# Ranked variants of a minibinder against urease accessory protein UreE

Target, UreE from Alphaproteobacteria (possibly a single domain of it): MKRVVKILPVGSWSVEQASDVFCADYEGRHRRRRVLPTQSGEKILLELEQAHLLQAGEGLLLEDGRIVKVEALPEELMEIRAQTPLHLLQLAWHLGNRHLPAAIEAERILIRYDHVIADMVKGLGGHVHRVQAAFDPESGAYAARDHGHTGHHPHGDHSHHHD

Starting minibinder, 71 residues: MSEKEKVKKILKSIAKDLLPGYENIGRKEALIEGIQLVEVLIEEGYNATFEEFVKEFNKAVKEFEKAKASQ

Folding the sequences together gives this model.
Amino acid sequence: MKRVVKILPVGSWSVEQASDVFCADYEGRHRRRRVLPTQSGEKILLELEQAHLLQAGEGLLLEDGRIVKVEALPEELMEIRAQTPLHLLQLAWHLGNRHLPAAIEAERILIRYDHVIADMVKGLGGHVHRVQAAFDPESGAYAARDHGHTGHHPHGDHSHHHD
Amino acid sequence: MSEKEKVKKILKSIAKDLLPGYENIGRKEALIEGIQLVEVLIEEGYNATFEEFVKEFNKAVKEFEKAKASQ
Repeated sequence: MKRVVKILPVGSWSVEQASDVFCADYEGRHRRRRVLPTQSGEKILLELEQAHLLQAGEGLLLEDGRIVKVEALPEELMEIRAQTPLHLLQLAWHLGNRHLPAAIEAERILIRYDHVIADMVKGLGGHVHRVQAAFDPESGAYAARDHGHTGHHPHGDHSHHHD
Repeated sequence: MSEKEKVKKILKSIAKDLLPGYENIGRKEALIEGIQLVEVLIEEGYNATFEEFVKEFNKAVKEFEKAKASQ
């Protein structure tokens, strides 16, 4: 079984050099250790010091020099919209305070489905709709420090997170 | 450290890594992912068994569920 030896950032490599594809949803791309299935049927080993989100468009450099492209599998998400751009920014701020992984776009916010959060957003005057889309959330403060970022995200525990 | 102690430490580590996914994908699927990692250890020449891993996995799940229930 070939090992992943380096994760190539988006834009740091030519996607036409990929010999294979690893496609998974958010949870399947956010691991410390996993035997990854590829589209060719090959299995490759991911083994990291800490859990890391593999982003769509990243390359998994194998020990034999081949590159496996990461793709995001569409999954059920909550699409959040608002009547005004300002209101959408306010909703994004509320979601950020809860440390939820969120993909922020000009006219919508995407999060993983959660009926409690859906009720909160509706209570704040937002519109919530279920959609099927690739989830590639913001990596900044939400993906930040294992040790210092927050104690009140969904499970509150220190994880083997990167950064 | 002995090879037996090293293997047990690795199996415990694998079991703990599976616990976040356990809530999302369920016990059976988490166990399957762990078995695939143990297969890698065996191919690399470690003296590991699936029985040893299942014992460590079951212990880790029990501890995880106990800690969750006390929150």

The site centres on a run of target arginines, R31 to R34, that passes from a loop into a strand. Binder helix 1 meets target E27, R32 and R33, while helix 2 lies against target R31, R33, R34 and V35 and reaches M1 and R3 at the target's N terminus. All structures and outcomes here are computed, not measured.

Each trial modifies the current lead, the highest-ranking design at that point, and its substitutions are carried forward only if the variant ranks higher.

## Trial 1. E44W

Binder E44, in helix 2, forms a salt bridge with target R3. Replacing it with tryptophan is predicted to be severely damaging. The variant cannot be placed reliably on the target, probably because the bulky, neutral indole offers the arginine no countercharge.

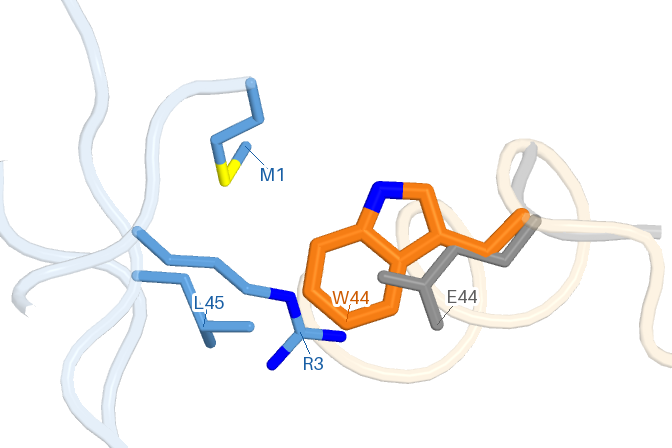
E44W is overlaid on the earlier design's pose beside target M1, R3 and L45, with the old side chain gray, the new one orange and target residues blue. Dashes in these pictures mark polar contacts in a single prediction; a bond that most other predictions lack is treated as absent in the text.

## Trial 2. I35N/N47D

This trial changes binder I35 in helix 2 and N47 in a loop, neither of which makes a consistent target contact. The variant ranks far lower, and its binding mode is uncertain. Interface contacts do not explain the loss, and the trial cannot assign it to either substitution.

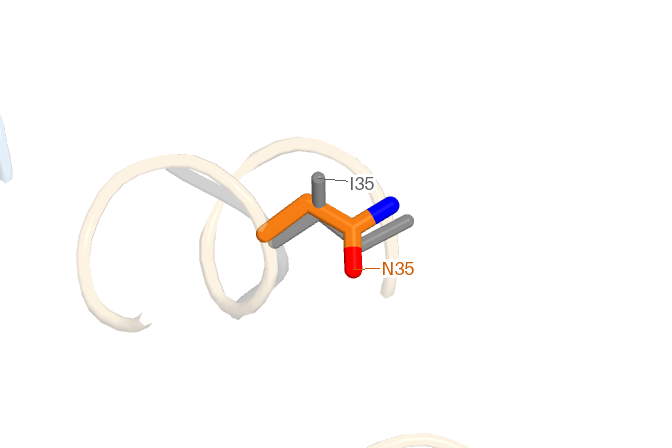
I35N is shown, with no target residue near enough to draw.

## Trial 3. E44Q

Glutamine replaces binder E44, the partner of target R3, keeping its size but removing its charge. The result is a predicted loss, with no well-defined complex. Since the shape hardly changes, the negative charge is probably what matters here.

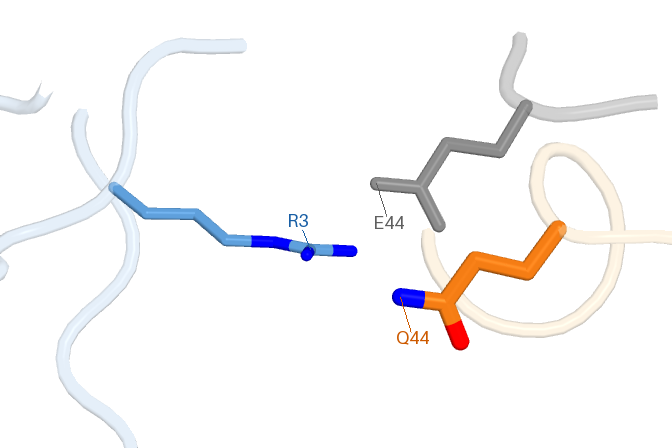
E44Q is shown with target R3.

## Trial 4. N24L/I25L

Leucines replace two helix 1 residues: N24, which rests against target E27, and I25, which only grazes target E27 and R31. This variant is expected to be a weaker binder than the current lead.

Both leucines lie against target E27. Binder S13 gains a hydrogen bond to target R32 and binder I14 settles against target R33, but binder E33 loses its salt bridge to target R34. The added contacts may not compensate for that lost ion pair.

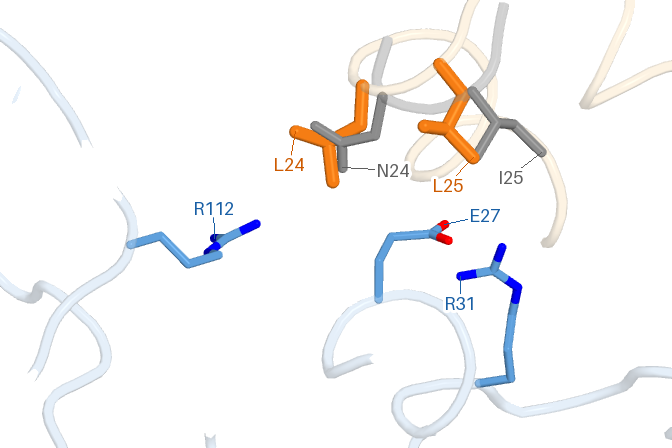
N24L/I25L is shown with target E27, R31 and R112.

## Trial 5. S13Q

Binder S13, in helix 1, hydrogen-bonds to target R33, including through a backbone contact. Lengthening it to glutamine brings a large predicted loss. No dependable pose emerges, which suggests that the helix approaches too closely here to accommodate a longer side chain.

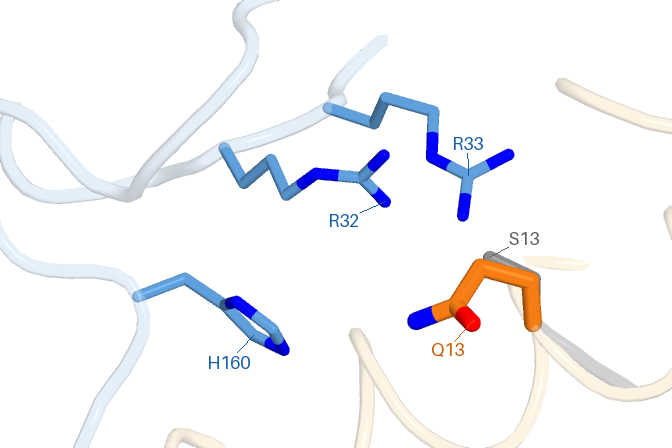
S13Q is overlaid on the earlier design's pose beside target R32, R33 and H160.

## Trial 6. I14Y/E33D

Tyrosine replaces binder I14, which brushes target R33, and aspartate replaces binder E33, which forms salt bridges with target R31 and R34. The pair ranks lower and leaves the binder's placement unresolved. The shorter acid may struggle to reach both arginines, or the aromatic ring may fit poorly.

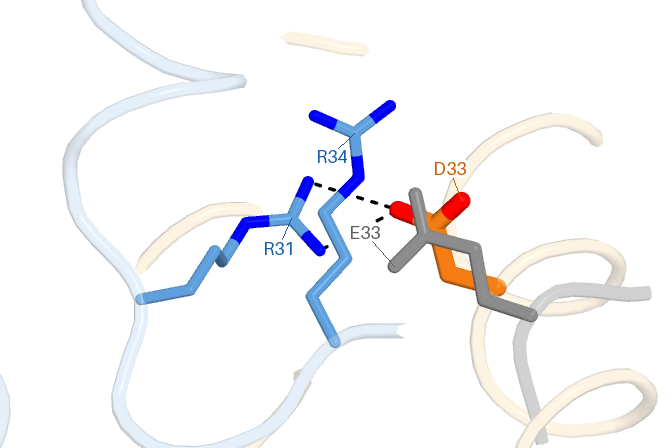
E33D is shown with target R31 and R34.

## Trial 7. I14E

A glutamate takes the place of binder I14, at the fringe of target R33. The substitution is predicted to be highly damaging, and the model settles on no clear arrangement. An acid near arginines might seem complementary, so charge alone appears insufficient at this position in this design.

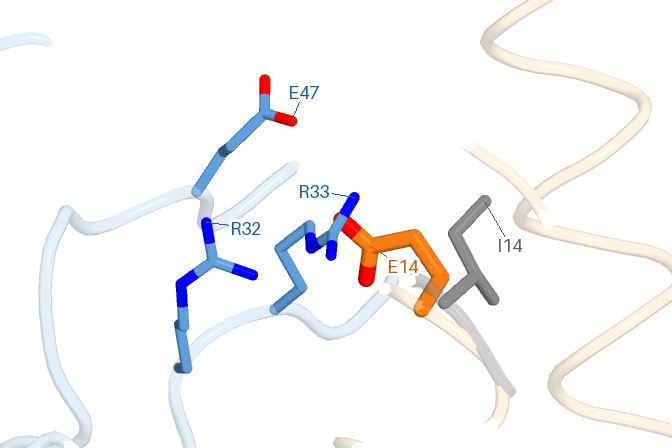
I14E is overlaid on the earlier design's pose beside target R32, R33 and E47.

## Trial 8. N24D/L37V

Binder N24, which contacts target E27, becomes aspartate, while binder L37, which lies across target R33, R34 and V35, becomes valine. The variant falls far below the current lead and lacks a reliable pose. Repulsion from target E27 and poorer packing by the shorter, branched valine are both plausible, but are not separated here.

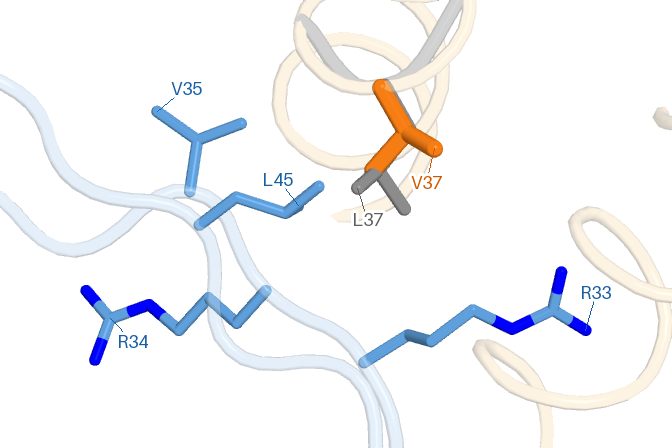
L37V is overlaid on the earlier design's pose beside target R33, R34, V35 and L45.

## Trial 9. I14L

Binder I14, in marginal contact with target R33, is exchanged for its isomer leucine. Weaker binding is predicted, and the geometry of the complex is uncertain. So light an original contact does not explain the decline.

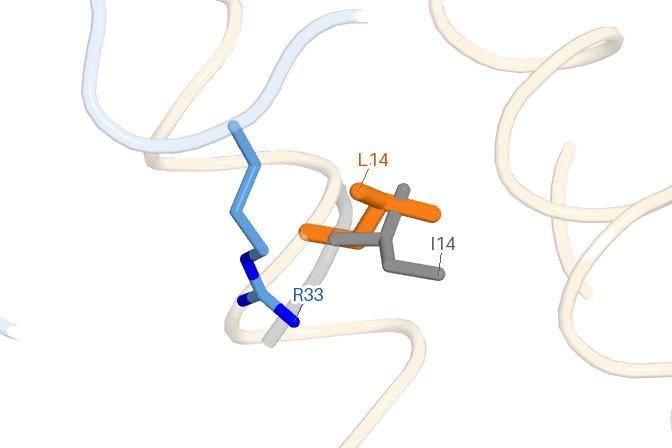
I14L is shown with target R33.

## Trial 10. I10E/V40F

Glutamate replaces binder I10, which skims target R33 from helix 1, and phenylalanine replaces binder V40, which meets target M1 from helix 2. Together they produce a large predicted loss, with no trustworthy placement. The ring may crowd the target's N terminus, or the acid may disturb packing around helix 1.

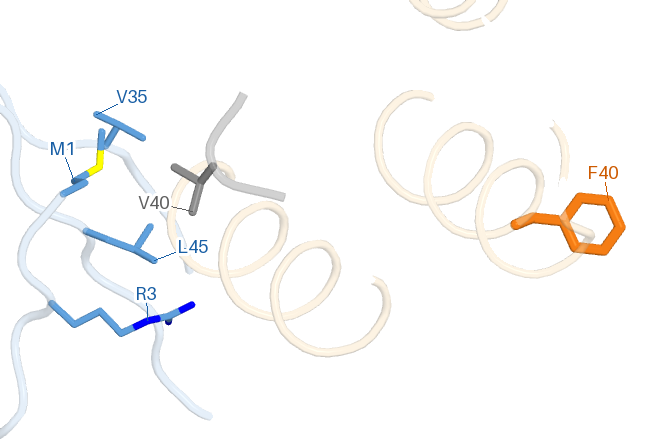
V40F is overlaid on the earlier design's pose beside target M1, R3, V35 and L45.

## Trial 11. I14F/G21L

Larger hydrophobic residues replace binder I14 and G21, which lightly touch target R33 and E27, respectively. The variant is expected to be a much weaker binder, so the starting design remains the current lead. Without a well-defined pose, crowding along helix 1 is only a tentative explanation.

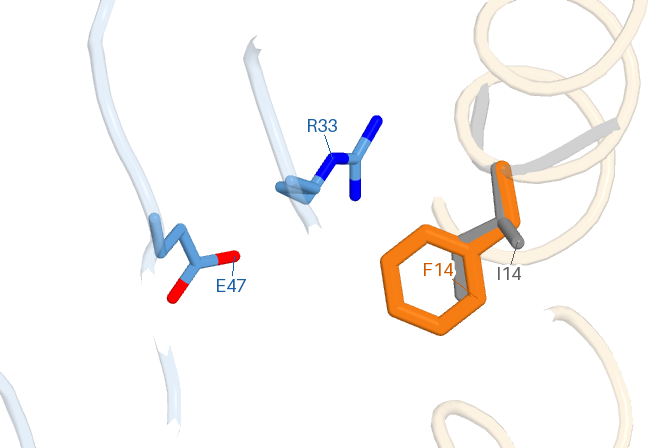
I14F is overlaid on the earlier design's pose beside target R33 and E47.

## Trial 12. I25R

Arginine replaces binder I25, which makes only glancing contact with target E27 and R31. The variant ranks far higher and becomes the current lead.

Binder R25 forms a salt bridge with target D25, despite lying near the like charges of target R31 and R34. Binder I14 now rests against target R33, and binder N24 hydrogen-bonds to target R112. The long, basic side chain probably helps by reaching an acidic patch beside the arginine run.

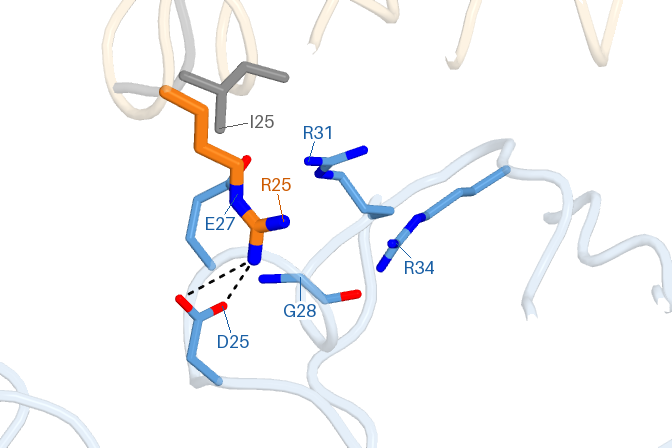
I25R is shown with target D25, E27, G28, R31 and R34.

## Trial 13. I35N

Binder I35, which has no persistent target contact, becomes asparagine, this time alone and in the I25R background. The substitution is predicted to be advantageous and is carried forward.

Binder N35 likewise makes no steady contact. Binder R25 now leans on target R31 and loses its salt bridge to target D25, while binder N24 loses its contacts with target E27 and R112. These changes do not readily explain the gain. The contrast with trial 2 could reflect either N47D or the different background.

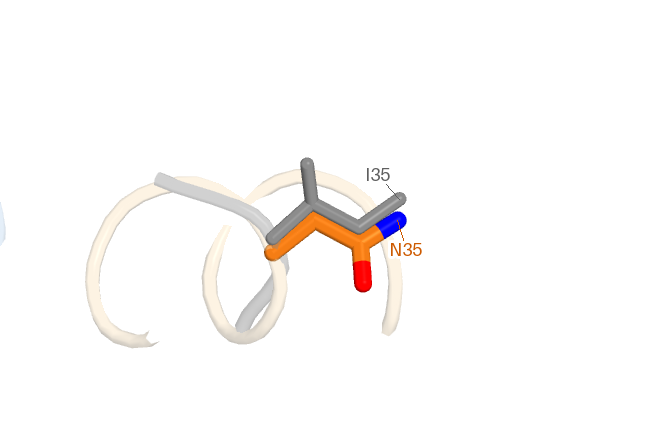
I35N is shown, with no target residue within drawing range.

## Trial 14. I14D/G21V

Aspartate and valine replace binder I14 and G21, which in the current lead just graze target R33 and E27, respectively. The outcome is a predicted gain, and both substitutions join I25R/I35N.

The pose shifts. Binder D14 forms salt bridges with target R32 and R33, and binder V21 makes a backbone hydrogen bond with target E27. In helix 2, V40 reaches target L45, while E44 approaches the like charge of target E47. Binder S13 and D17 lose their respective hydrogen bond and salt bridge to target R33, and binder R25 no longer leans on target R31.

The new ion pairs plausibly contribute, but neither substitution is tested alone. Since I14E ranks far lower in trial 7, the benefit of an acid here may depend on its length, on binder V21 or on the earlier substitutions.

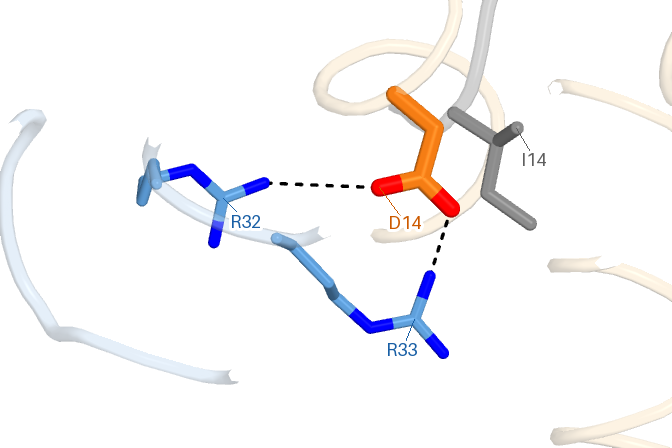
I14D is shown with target R32 and R33.

## Trial 15. D17E/L37K

Binder D17, salt-bridged to target R32, is lengthened to glutamate, and binder L37, now resting on target R33 and R34, becomes lysine. This combination ranks far lower and yields no convincing complex. The arginines may repel the lysine, and the longer acid may pair less well, although neither effect is isolated.

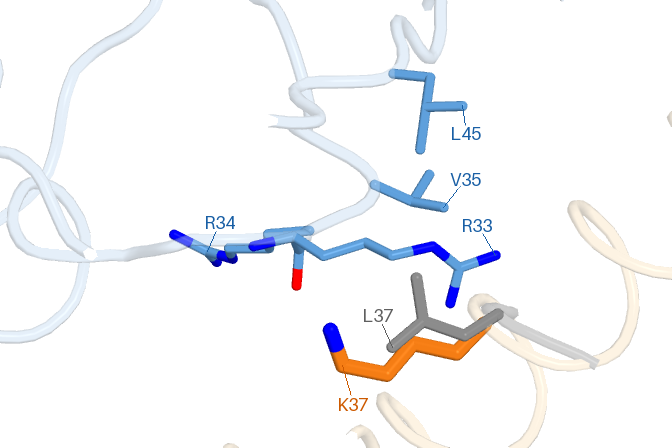
L37K is overlaid on the earlier design's pose beside target R33, R34, V35 and L45.

## Trial 16. L37E

Glutamate replaces binder L37 where it lies against target R33 and R34. Much weaker binding is expected, even though binder E37 forms a salt bridge with target R33. Arginine has an aliphatic stem as well as a charged tip, and leucine's nonpolar packing is probably worth more here than another ion pair.

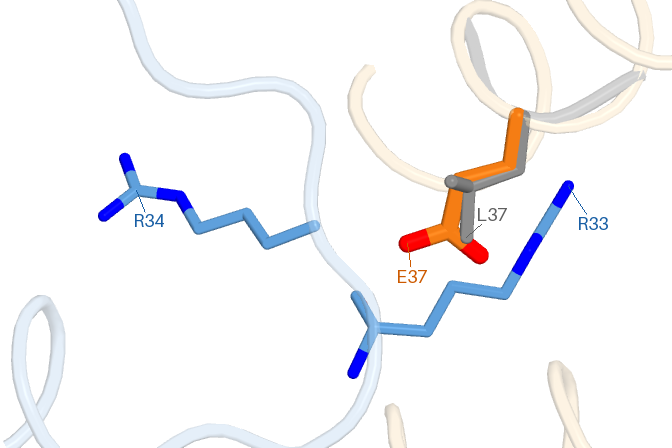
L37E is shown with target R33 and R34, with the earlier binder overlaid on the new pose.

## Trial 17. V40E

Binder V40, which sits against target M1 and L45, becomes glutamate. The change is predicted to be strongly damaging and is not retained. Binder E40 pairs with target R3 and still contacts target L45, but no longer packs against target M1. The likely cost is placing a charge against a hydrophobic patch.

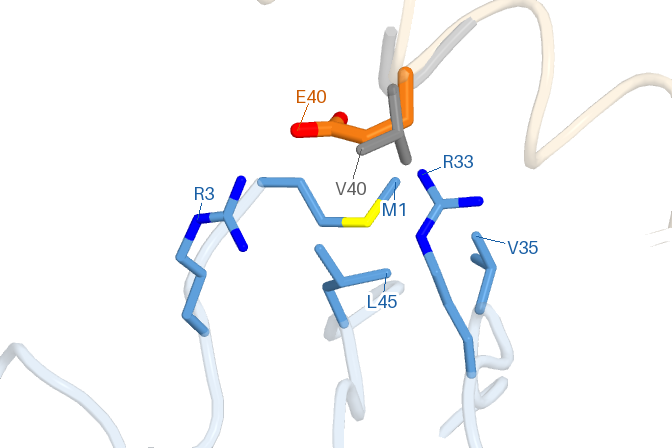
V40E is shown with target M1, R3, R33, V35 and L45.

## Final design

The best design overall is the trial 14 variant, I14D/G21V/I25R/I35N, which ranks far above the start and has a confidently predicted interface.

Final sequence: MSEKEKVKKILKSDAKDLLPVYENRGRKEALIEGNQLVEVLIEEGYNATFEEFVKEFNKAVKEFEKAKASQ

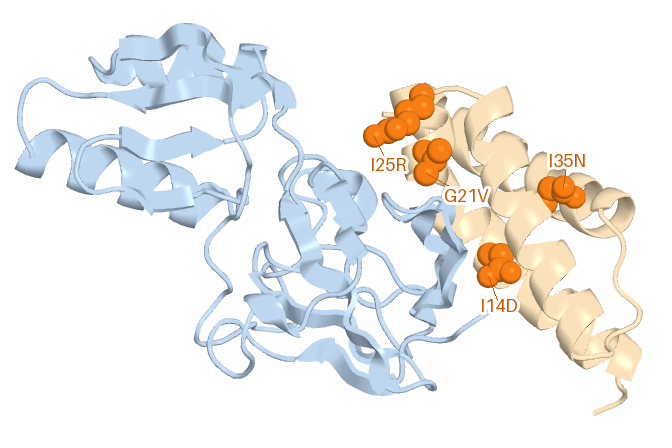
The whole final complex is shown with the target pale blue, the binder pale orange and the side chains that differ from the start as orange spheres.

## What the predictions favor at this site

The predictions favor precisely placed acids around the target's arginines. In the final model, binder D14 pairs with target R32 and R33, binder D17 with target R32, binder E33 with target R31 and R34, and binder E44 with target R3. The site's acidic edge favors the opposite charge: I25R gives the largest predicted gain, and binder R25 bridges target D25 and E27 in the final model, although its contacts vary along the series.

Hydrogen bonds supplement these pairs, linking binder S13 to target R32, binder V21 and N24 to target E27, and binder E43 to the backbone of target M1. Helix 2 supplies the packing, with Q36 against target V35, L37 against target R33 and R34, and V40 against target M1 and L45.

The rankings thus favor a small polar residue at binder position 13, arginine at 25, leucine at 37, a compact nonpolar residue at 40 and an acid at 44. Binder D14 and V21 are supported only as a pair, and N35 only in a design carrying R25. The predictions disfavor neutralizing binder E44, lengthening S13 to glutamine and, less certainly, placing aromatic rings at 14 or 40. They also disfavor trading the packing at 37 or 40 for a charge, even when a new salt bridge forms.